The target, an AAA family ATPase from a Chloroflexota bacterium: MPTIIVTGPVGVGKTTVAAEMGYLLVAKKQPVATVDFDQLTACYPRPTDDDRWGTKLGLMNLAALWKNYQAAGARRLIVARVIESRFELGGFRDAIPGADILLVRLRAVPATLQQRVRHRGQGVGMDWHLNRAVELAAEMDAHPVEDMLVETEGREPTTIAEDILQRAGWLNLREPRLSG

The starting design, a 72-residue minibinder: GKRKPTKEDKKFLLRLAKAVAKIKGKKYEKKEVEDYARYIFYKMGGKEEVIEKLKNDDPELKDLREALKEIL

In silico complex, binder last:
């Protein structure tokens, strides 16, 4: 099951790029599902004190969601999620049986991350998101885990999405038959 | 400060990461367990720092505390 996880720090554009990747595959008539993992964790208050970030719940939800998407015809999955260690991929493989995961990290400089966070207007969580963007960017640079690194500075989301899909080999999924 | 891991730190942390993988009951690739050992060092430090930090009873650290007991 071909799966791309789009990771990177807060504010780097993970969800936007994942959505654009989905749109490009739809245009090529390739069955795909896209998921913003944070939306699968948005259940408050947390049901247990050993799942402060909702990761366990999110993975249960992903497993159920993927079962439905696969039954609906999806053949590929794109997930937007912060991944700080490859050890986290074990839970994704459990949720998506037979997953073949490509971990793609988006990168931008801290000032750009902060501008993007401010532009979105996160309400009461603004200060936390601004600080987390810088902190997480530094942590990911210090402990890189990705299969593919993608610089986002000065690039449109569609261009970034096309780059990822081309390098992953997903844009050539239906080769033309040779005439002759 | 961010010191470099010693050979003892690396050996200890790899044993700890393998024990966590066993506790979770999932099959992990060797590279993933090795990455987790490096991640533990980055977040918590080497052998001495990890042992000290695991004296608290933070529920998020339960698997690490259980793994520590298995390898000590």
């Amino acid at each position: 099951m071909p799966t791309i996880i789009v990771t990177g720090p807060v504010g780097v554009g993970k969800t936007t790029v994942a959505a654009e990747m989905g749109y490009l595959l739809v245009a090529k008539k390739q069955p795909v599902a896209t998921v913003d993992f944070d939306q699968l964790t948005a259940c408050y208050p947390r049901p247990t004190d050993d799942d402060r970030w909702g990761t366990k719940l999110g993975l249960m939800n992903l497993a159920a969601l993927w079962k439905n998407y696969q039954a609906a015809g999806a053949r590929r999955l794109i997930v937007a999620r912060v991944i700080e260690s490859r050890f986290e991929l074990g839970g994704f493989r459990d949720a998506i049986p037979g997953a073949d995961i490509l971990l793609v990290r988006l990168r931008a400089v801290p000032a750009t991350l902060q501008q993007r966070v401010r532009h979105r207007g996160q309400g009461v969580g603004m200060d936390w998101h601004l600080n987390r963007a810088v902190e997480l960017a530094a942590e990911m640079d210090a402990h890189p885990v990705e299969d593919m690194l993608v610089e986002t500075e000065g690039r449109e989301p569609t261009t970034i999405a096309e780059d990822i899909l081309q390098r992953a080999g997903w844009l050539n999924l239906r080769e033309p038959r040779l005439s002759g | 400060g961010k010191r470099k891991p010693t050979k003892e730190d690396k050996k200890f942390l790899l044993r700890l990461a393998k024990a966590v993988a066993k506790i979770k009951g999932k099959k992990y690739e060797k590279k993933e367990v090795e990455d987790y050992a490096r991640y533990i060092f980055y977040k918590m430090g080497g052998k001495e720092e990890v042992i000290e930090k695991l004296k608290n009873d933070d529920p998020e650290l339960k698997d690490l505390r259980e793994a520590l007991k298995e390898i000590l």

At the centre of the site, the target's Phe87 projects from a helix and meets the binder's Val20, Ala21, Lys24, Tyr28 and Tyr36. The same target helix offers the charged Arg86, Arg93 and Asp94. The binder's second helix runs past the target's Glu84, Ser85, Glu139 and His143, while a later binder loop meets the target's loop from Asp49 to Arg52. All structures and effects described here come from computational prediction of the interface, not from measurement.

Problem: The binder's Tyr36 rests against the target's Phe87, and Tyr39 against Glu84, Ser85 and His143. What does Tyr36→Trp + Tyr39→Asn do?

Solution: It is expected to reduce affinity. The variant cannot be placed reliably on the target, so contacts cannot tell us whether enlarging one ring or removing the other is responsible.

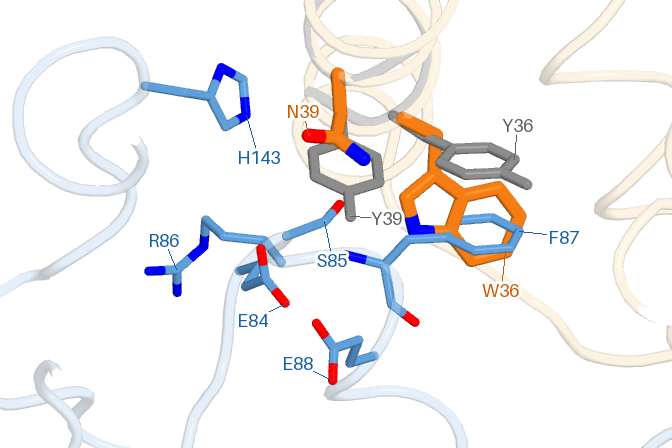
Tyr36→Trp + Tyr39→Asn overlaid on the earlier pose, with old side chains gray, new ones orange, and target residues including Glu84, Phe87 and His143 blue. Dashes in these pictures mark polar contacts in a single prediction; the text counts only contacts that most of the models share.

Problem: In the binder's later loop, Asp58 forms a salt bridge with the target's Arg52. How does Asp58→Ser fare?

Solution: This change is expected to hurt. No dependable pose emerges, but neutral serine cannot form a salt bridge, which may explain the loss.

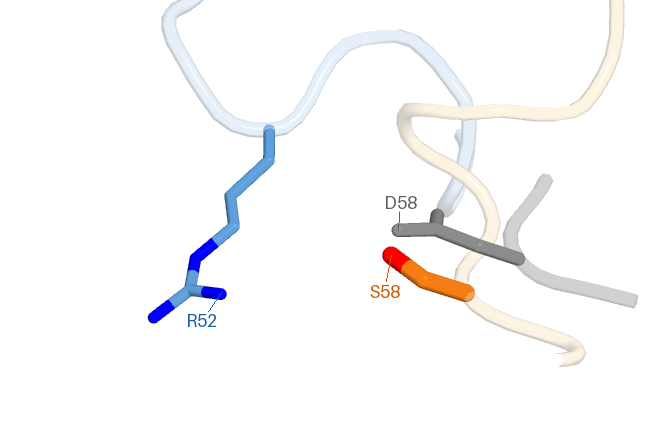
Asp58→Ser beside the target's Arg52.

Problem: The binder's Tyr28 touches the target's Phe87 and Gly90. Its Asp35 lies against Arg86 and hydrogen-bonds to Ser85, His143 and the Arg86 backbone. What about Tyr28→Ile + Asp35→Trp?

Solution: The pair is expected to reduce affinity, and its placement is uncertain. Tryptophan may fit poorly in a polar niche, though losing the Tyr28 ring could also matter.

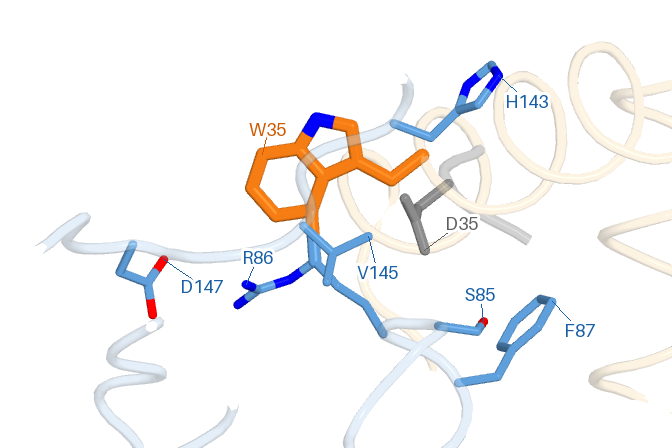
Asp35→Trp near the target's Ser85, Arg86 and His143.

Problem: Suppose we make Tyr36→Trp alone, enlarging a ring that touches the target's Phe87. What follows?

Solution: It is expected to hurt. Without a trustworthy pose, we can only suspect that the larger ring crowds the residues around Phe87.

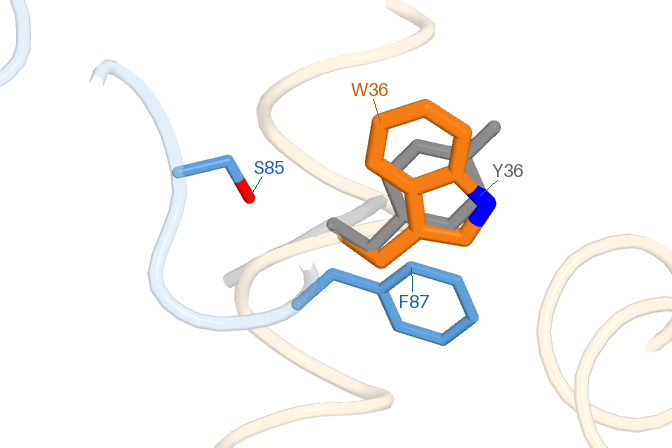
Tyr36→Trp with the target's Ser85 and Phe87.

Problem: Asp35→Glu + Tyr36→Pro alters both the binder's hydrogen bonder to Ser85, Arg86 and His143 and its neighbour against Phe87. Better or worse?

Solution: Together they are expected to reduce affinity. The binding geometry is unresolved. Proline tends to break helices and is a plausible cause, but this trial does not separate the changes.

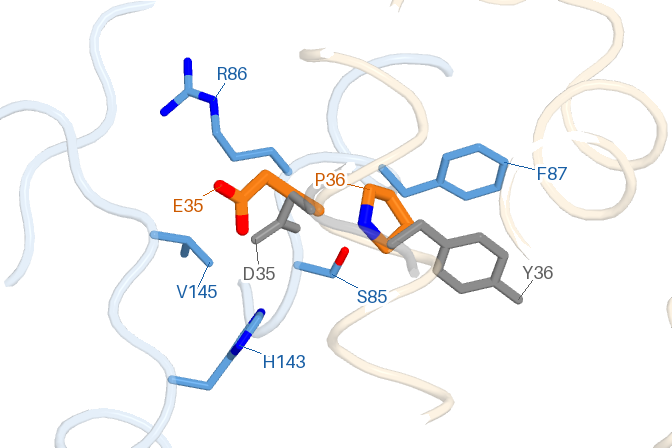
Asp35→Glu + Tyr36→Pro overlaid on the earlier pose, near the target's Ser85, Phe87 and His143.

Problem: The binder's Tyr39 covers the target's Glu84, Ser85 and His143. What happens with Tyr39→Gln?

Solution: Glutamine is expected to hurt. The model settles on no clear arrangement; perhaps a flexible amide cannot replace a broad, flat ring.

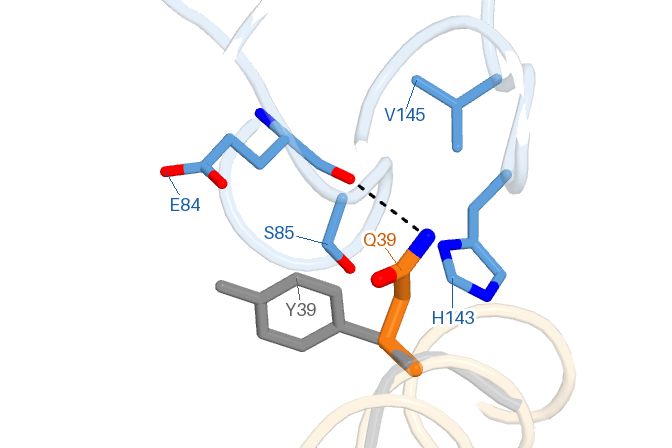
Tyr39→Gln facing the target's Glu84, Ser85 and His143.

Problem: In the loop between the binder's first two helices, Lys26 makes a salt bridge with the target's Asp94. What does Lys26→His do?

Solution: It is expected to enhance affinity greatly, and it becomes the baseline, the design we build on. His26 hydrogen-bonds to Asp94 and also lies against the target's Gly90 and Gly91. Glycines leave the helix surface open, which probably lets a flat ring sit close.

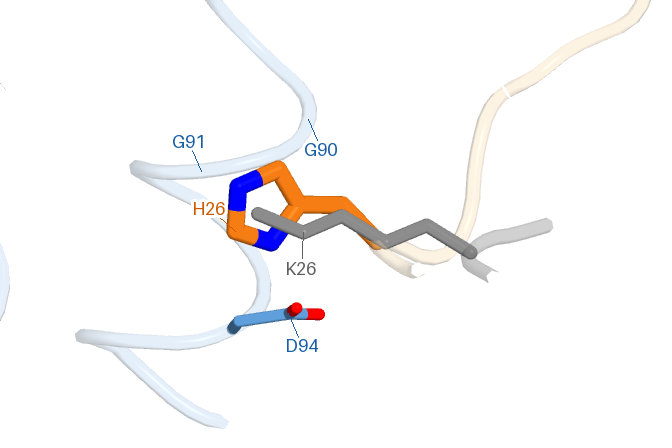
Lys26→His with the target's Gly90, Gly91 and Asp94.

Problem: In this baseline, Tyr39 hydrogen-bonds to the target's Glu84 besides packing as before, and Tyr42 touches Glu139 and Ala142. How does Tyr39→Phe + Tyr42→Leu compare?

Solution: The pair is expected to help, and both changes are carried forward. Phe39 keeps the packing without the hydrogen bond, Leu42 shifts to the target's His143, and the binder's Lys43 gains a salt bridge with Glu84. Better nonpolar cover around His143 is a possible reason, though neither change can claim the credit here.

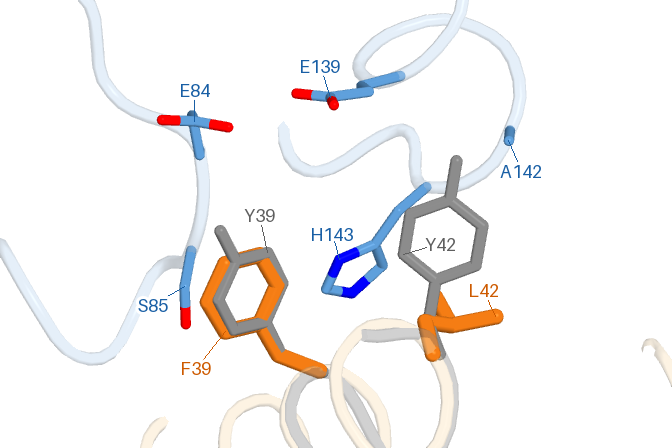
Tyr39→Phe + Tyr42→Leu near the target's Glu84, Glu139, Ala142 and His143.

Problem: The binder's His26 meets Gly90, Gly91 and Asp94, while its Glu32, on the second helix, touches Arg86 and pairs with Arg93. What comes of His26→Gly + Glu32→Asp?

Solution: The combination is expected to reduce affinity sharply. Asp32 forms salt bridges with both target arginines, but Gly26 holds no lasting contact. Losing the histidine probably outweighs anything the new bridge offers.

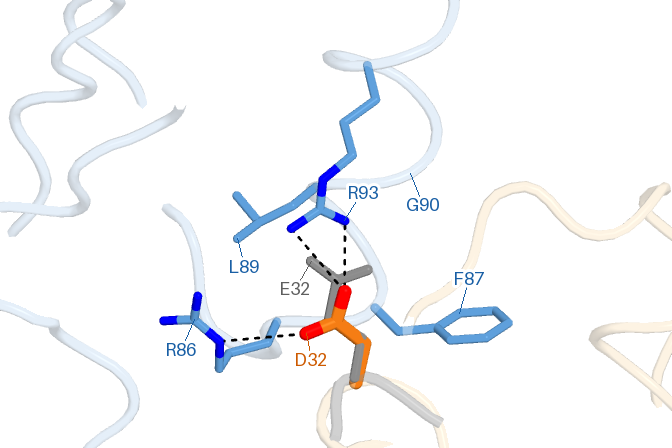
Glu32→Asp with the target's Arg86 and Arg93.

Problem: The binder's Phe39 lies on Glu84, Ser85 and His143, and its loop residue Pro59 on Asp49 and Asp50. What about Phe39→Gly + Pro59→Val?

Solution: This is expected to hurt badly. Neither new residue stays in touch with the target. Elsewhere in the binder, Lys43 loses Glu84, Glu60 loses Arg52, and Asp58 approaches the like-charged Asp51. New contacts with the target's His143 and Asp50 apparently cannot offset the disturbance of two patches.

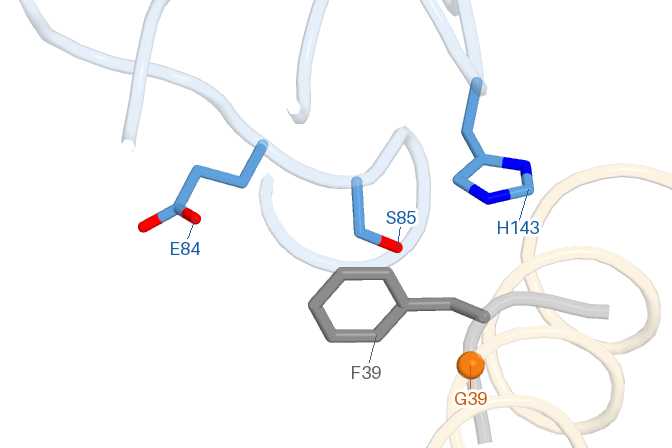
Phe39→Gly opposite the target's Glu84, Ser85 and His143.

Problem: Now take Glu32→Asp alone, shortening the acid that touches the target's Arg86 and pairs with Arg93. Which way does it go?

Solution: It is expected to enhance affinity and joins the baseline. Asp32 bridges both arginines, and the binder's Lys27 now leans on Arg93 and bonds to it through its backbone. The shorter acid seems better placed between the two charges. This also points to His26→Gly as the cause of the earlier loss.

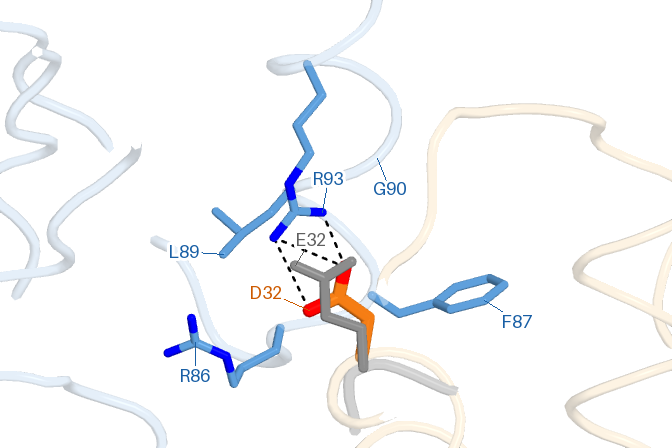
Glu32→Asp near the target's Arg86, Gly90 and Arg93.

Problem: Phe39→Leu puts a branched, nonpolar side chain where the binder's ring meets Glu84, Ser85 and His143. What is the result?

Solution: Leucine is expected to reduce affinity substantially. It reaches only the target's His143, suggesting that this position needs the breadth of a ring as well as nonpolar surface.

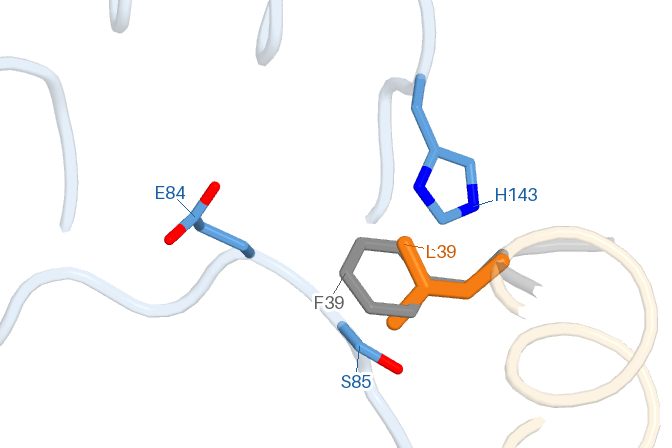
Phe39→Leu with the target's Glu84, Ser85 and His143.

Problem: In the baseline, the binder's loop residue Glu29 rests on the target's Arg93 and forms a salt bridge with it. What does Glu29→Ala do?

Solution: It is expected to hurt. Ala29 only grazes Arg93, and Lys27 no longer packs there. The acid probably supplies attraction and helps hold the arginine against the loop.

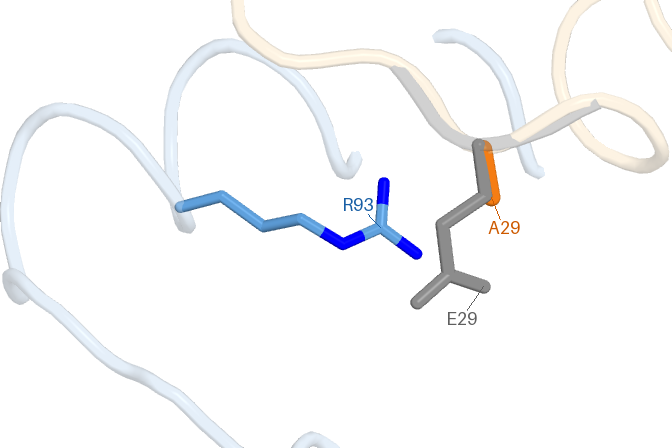
Glu29→Ala beside the target's Arg93.

Problem: Phe39→Tyr restores the hydroxyl to the ring facing the target's Glu84, Ser85 and His143. Does it matter?

Solution: Affinity is expected to stay about the same, and the baseline keeps Phe39. Tyrosine touches the same residues, so the ring seems to be what counts. That hints that Tyr42→Leu drove the earlier paired gain, although it was never tried alone.

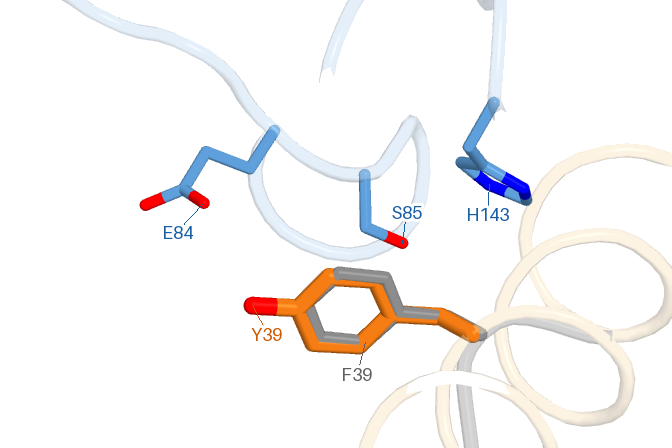
Phe39→Tyr facing the target's Glu84, Ser85 and His143.

Problem: On the binder's first helix, Ala21 touches the target's Phe87. How does Ala21→His fare?

Solution: Histidine is expected to hurt severely. No reliable complex is predicted; a bulky, polar ring may simply lack room beside Phe87.

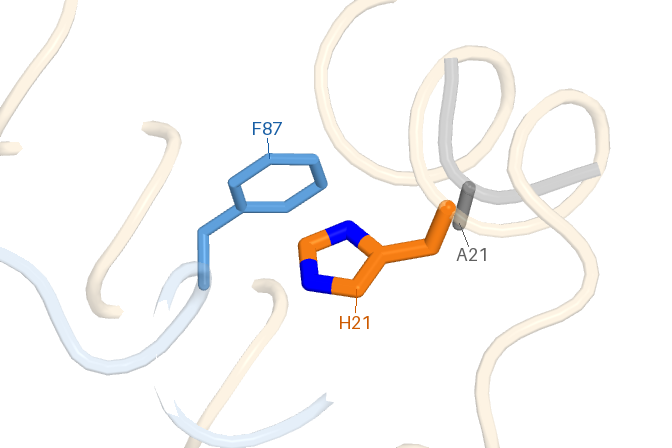
Ala21→His next to the target's Phe87.

Problem: What about Ala21→Leu, which offers the target's Phe87 a larger nonpolar partner?

Solution: This change is expected to reduce affinity greatly. Leu21 still touches Phe87, the binder's Tyr28 gains a hydrogen bond to the Phe87 backbone, and Glu60 gains a salt bridge with Arg52. However, Lys27 loses its packing on Arg93 and its backbone bond to Asp94, and Glu60 leaves Asp50. Both replacements for Ala21 suggest that extra bulk shifts the binder from its seat.

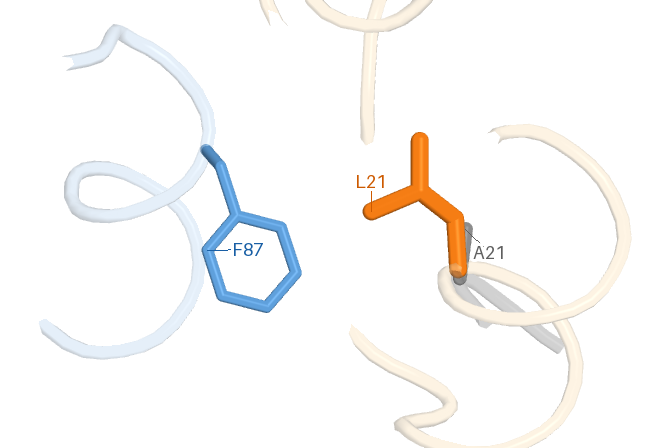
Ala21→Leu next to the target's Phe87.

Problem: The binder's Asp35 hydrogen-bonds to Ser85, His143 and the backbone of Arg86, and lies against that arginine. What does Asp35→Glu do alone?

Solution: It is expected to leave affinity essentially unchanged, so Asp35 stays. Glu35 keeps the hydrogen bonds and now rests on the target's Ser85, His143 and Val145, while Lys27 loses its hold on Arg93. Either acid seems to serve, which makes proline the likelier culprit in Asp35→Glu + Tyr36→Pro.

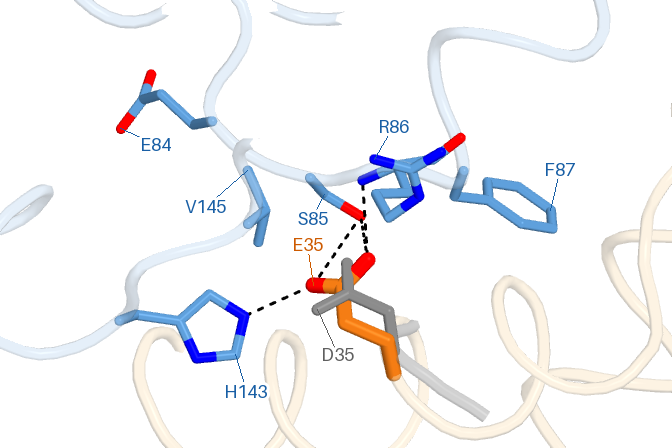
Asp35→Glu among the target's Ser85, Arg86, His143 and Val145.

The best design carries Lys26→His + Glu32→Asp + Tyr39→Phe + Tyr42→Leu. Its interface is modelled with confidence, and it is predicted to bind far better than the start.

Its sequence: GKRKPTKEDKKFLLRLAKAVAKIKGHKYEKKDVEDYARFIFLKMGGKEEVIEKLKNDDPELKDLREALKEIL

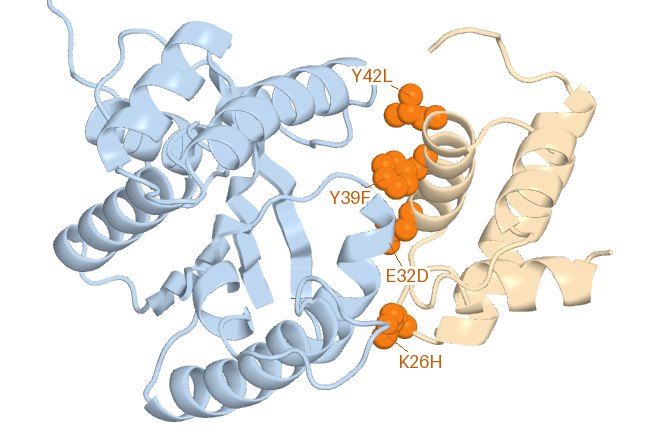
The final complex, with the target pale blue, the binder pale orange, and side chains that differ from the start as orange spheres.

So what does this target want? Around its Phe87, the predictions favor a close-fitting cluster of the binder's Val20, Ala21, Lys24, Tyr28 and Tyr36, with position 21 kept small. They favor histidine at 26, lying over the target's Gly90 and Gly91 while bonding to Asp94. Across the target's Glu84, Ser85 and His143 they favor phenylalanine or tyrosine at 39, probably helped by leucine at 42.

The polar contacts call for acids on the binder: aspartate at 32 for both Arg86 and Arg93, glutamate at 29 for Arg93, aspartate at 58 for Arg52, and either acid at 35 for the hydrogen bonds around Ser85. The predictions argue against bulk at 21, tryptophan or proline at 36, glycine at 26, loss of the ring at 39, and removal of the charge at 29 or 58.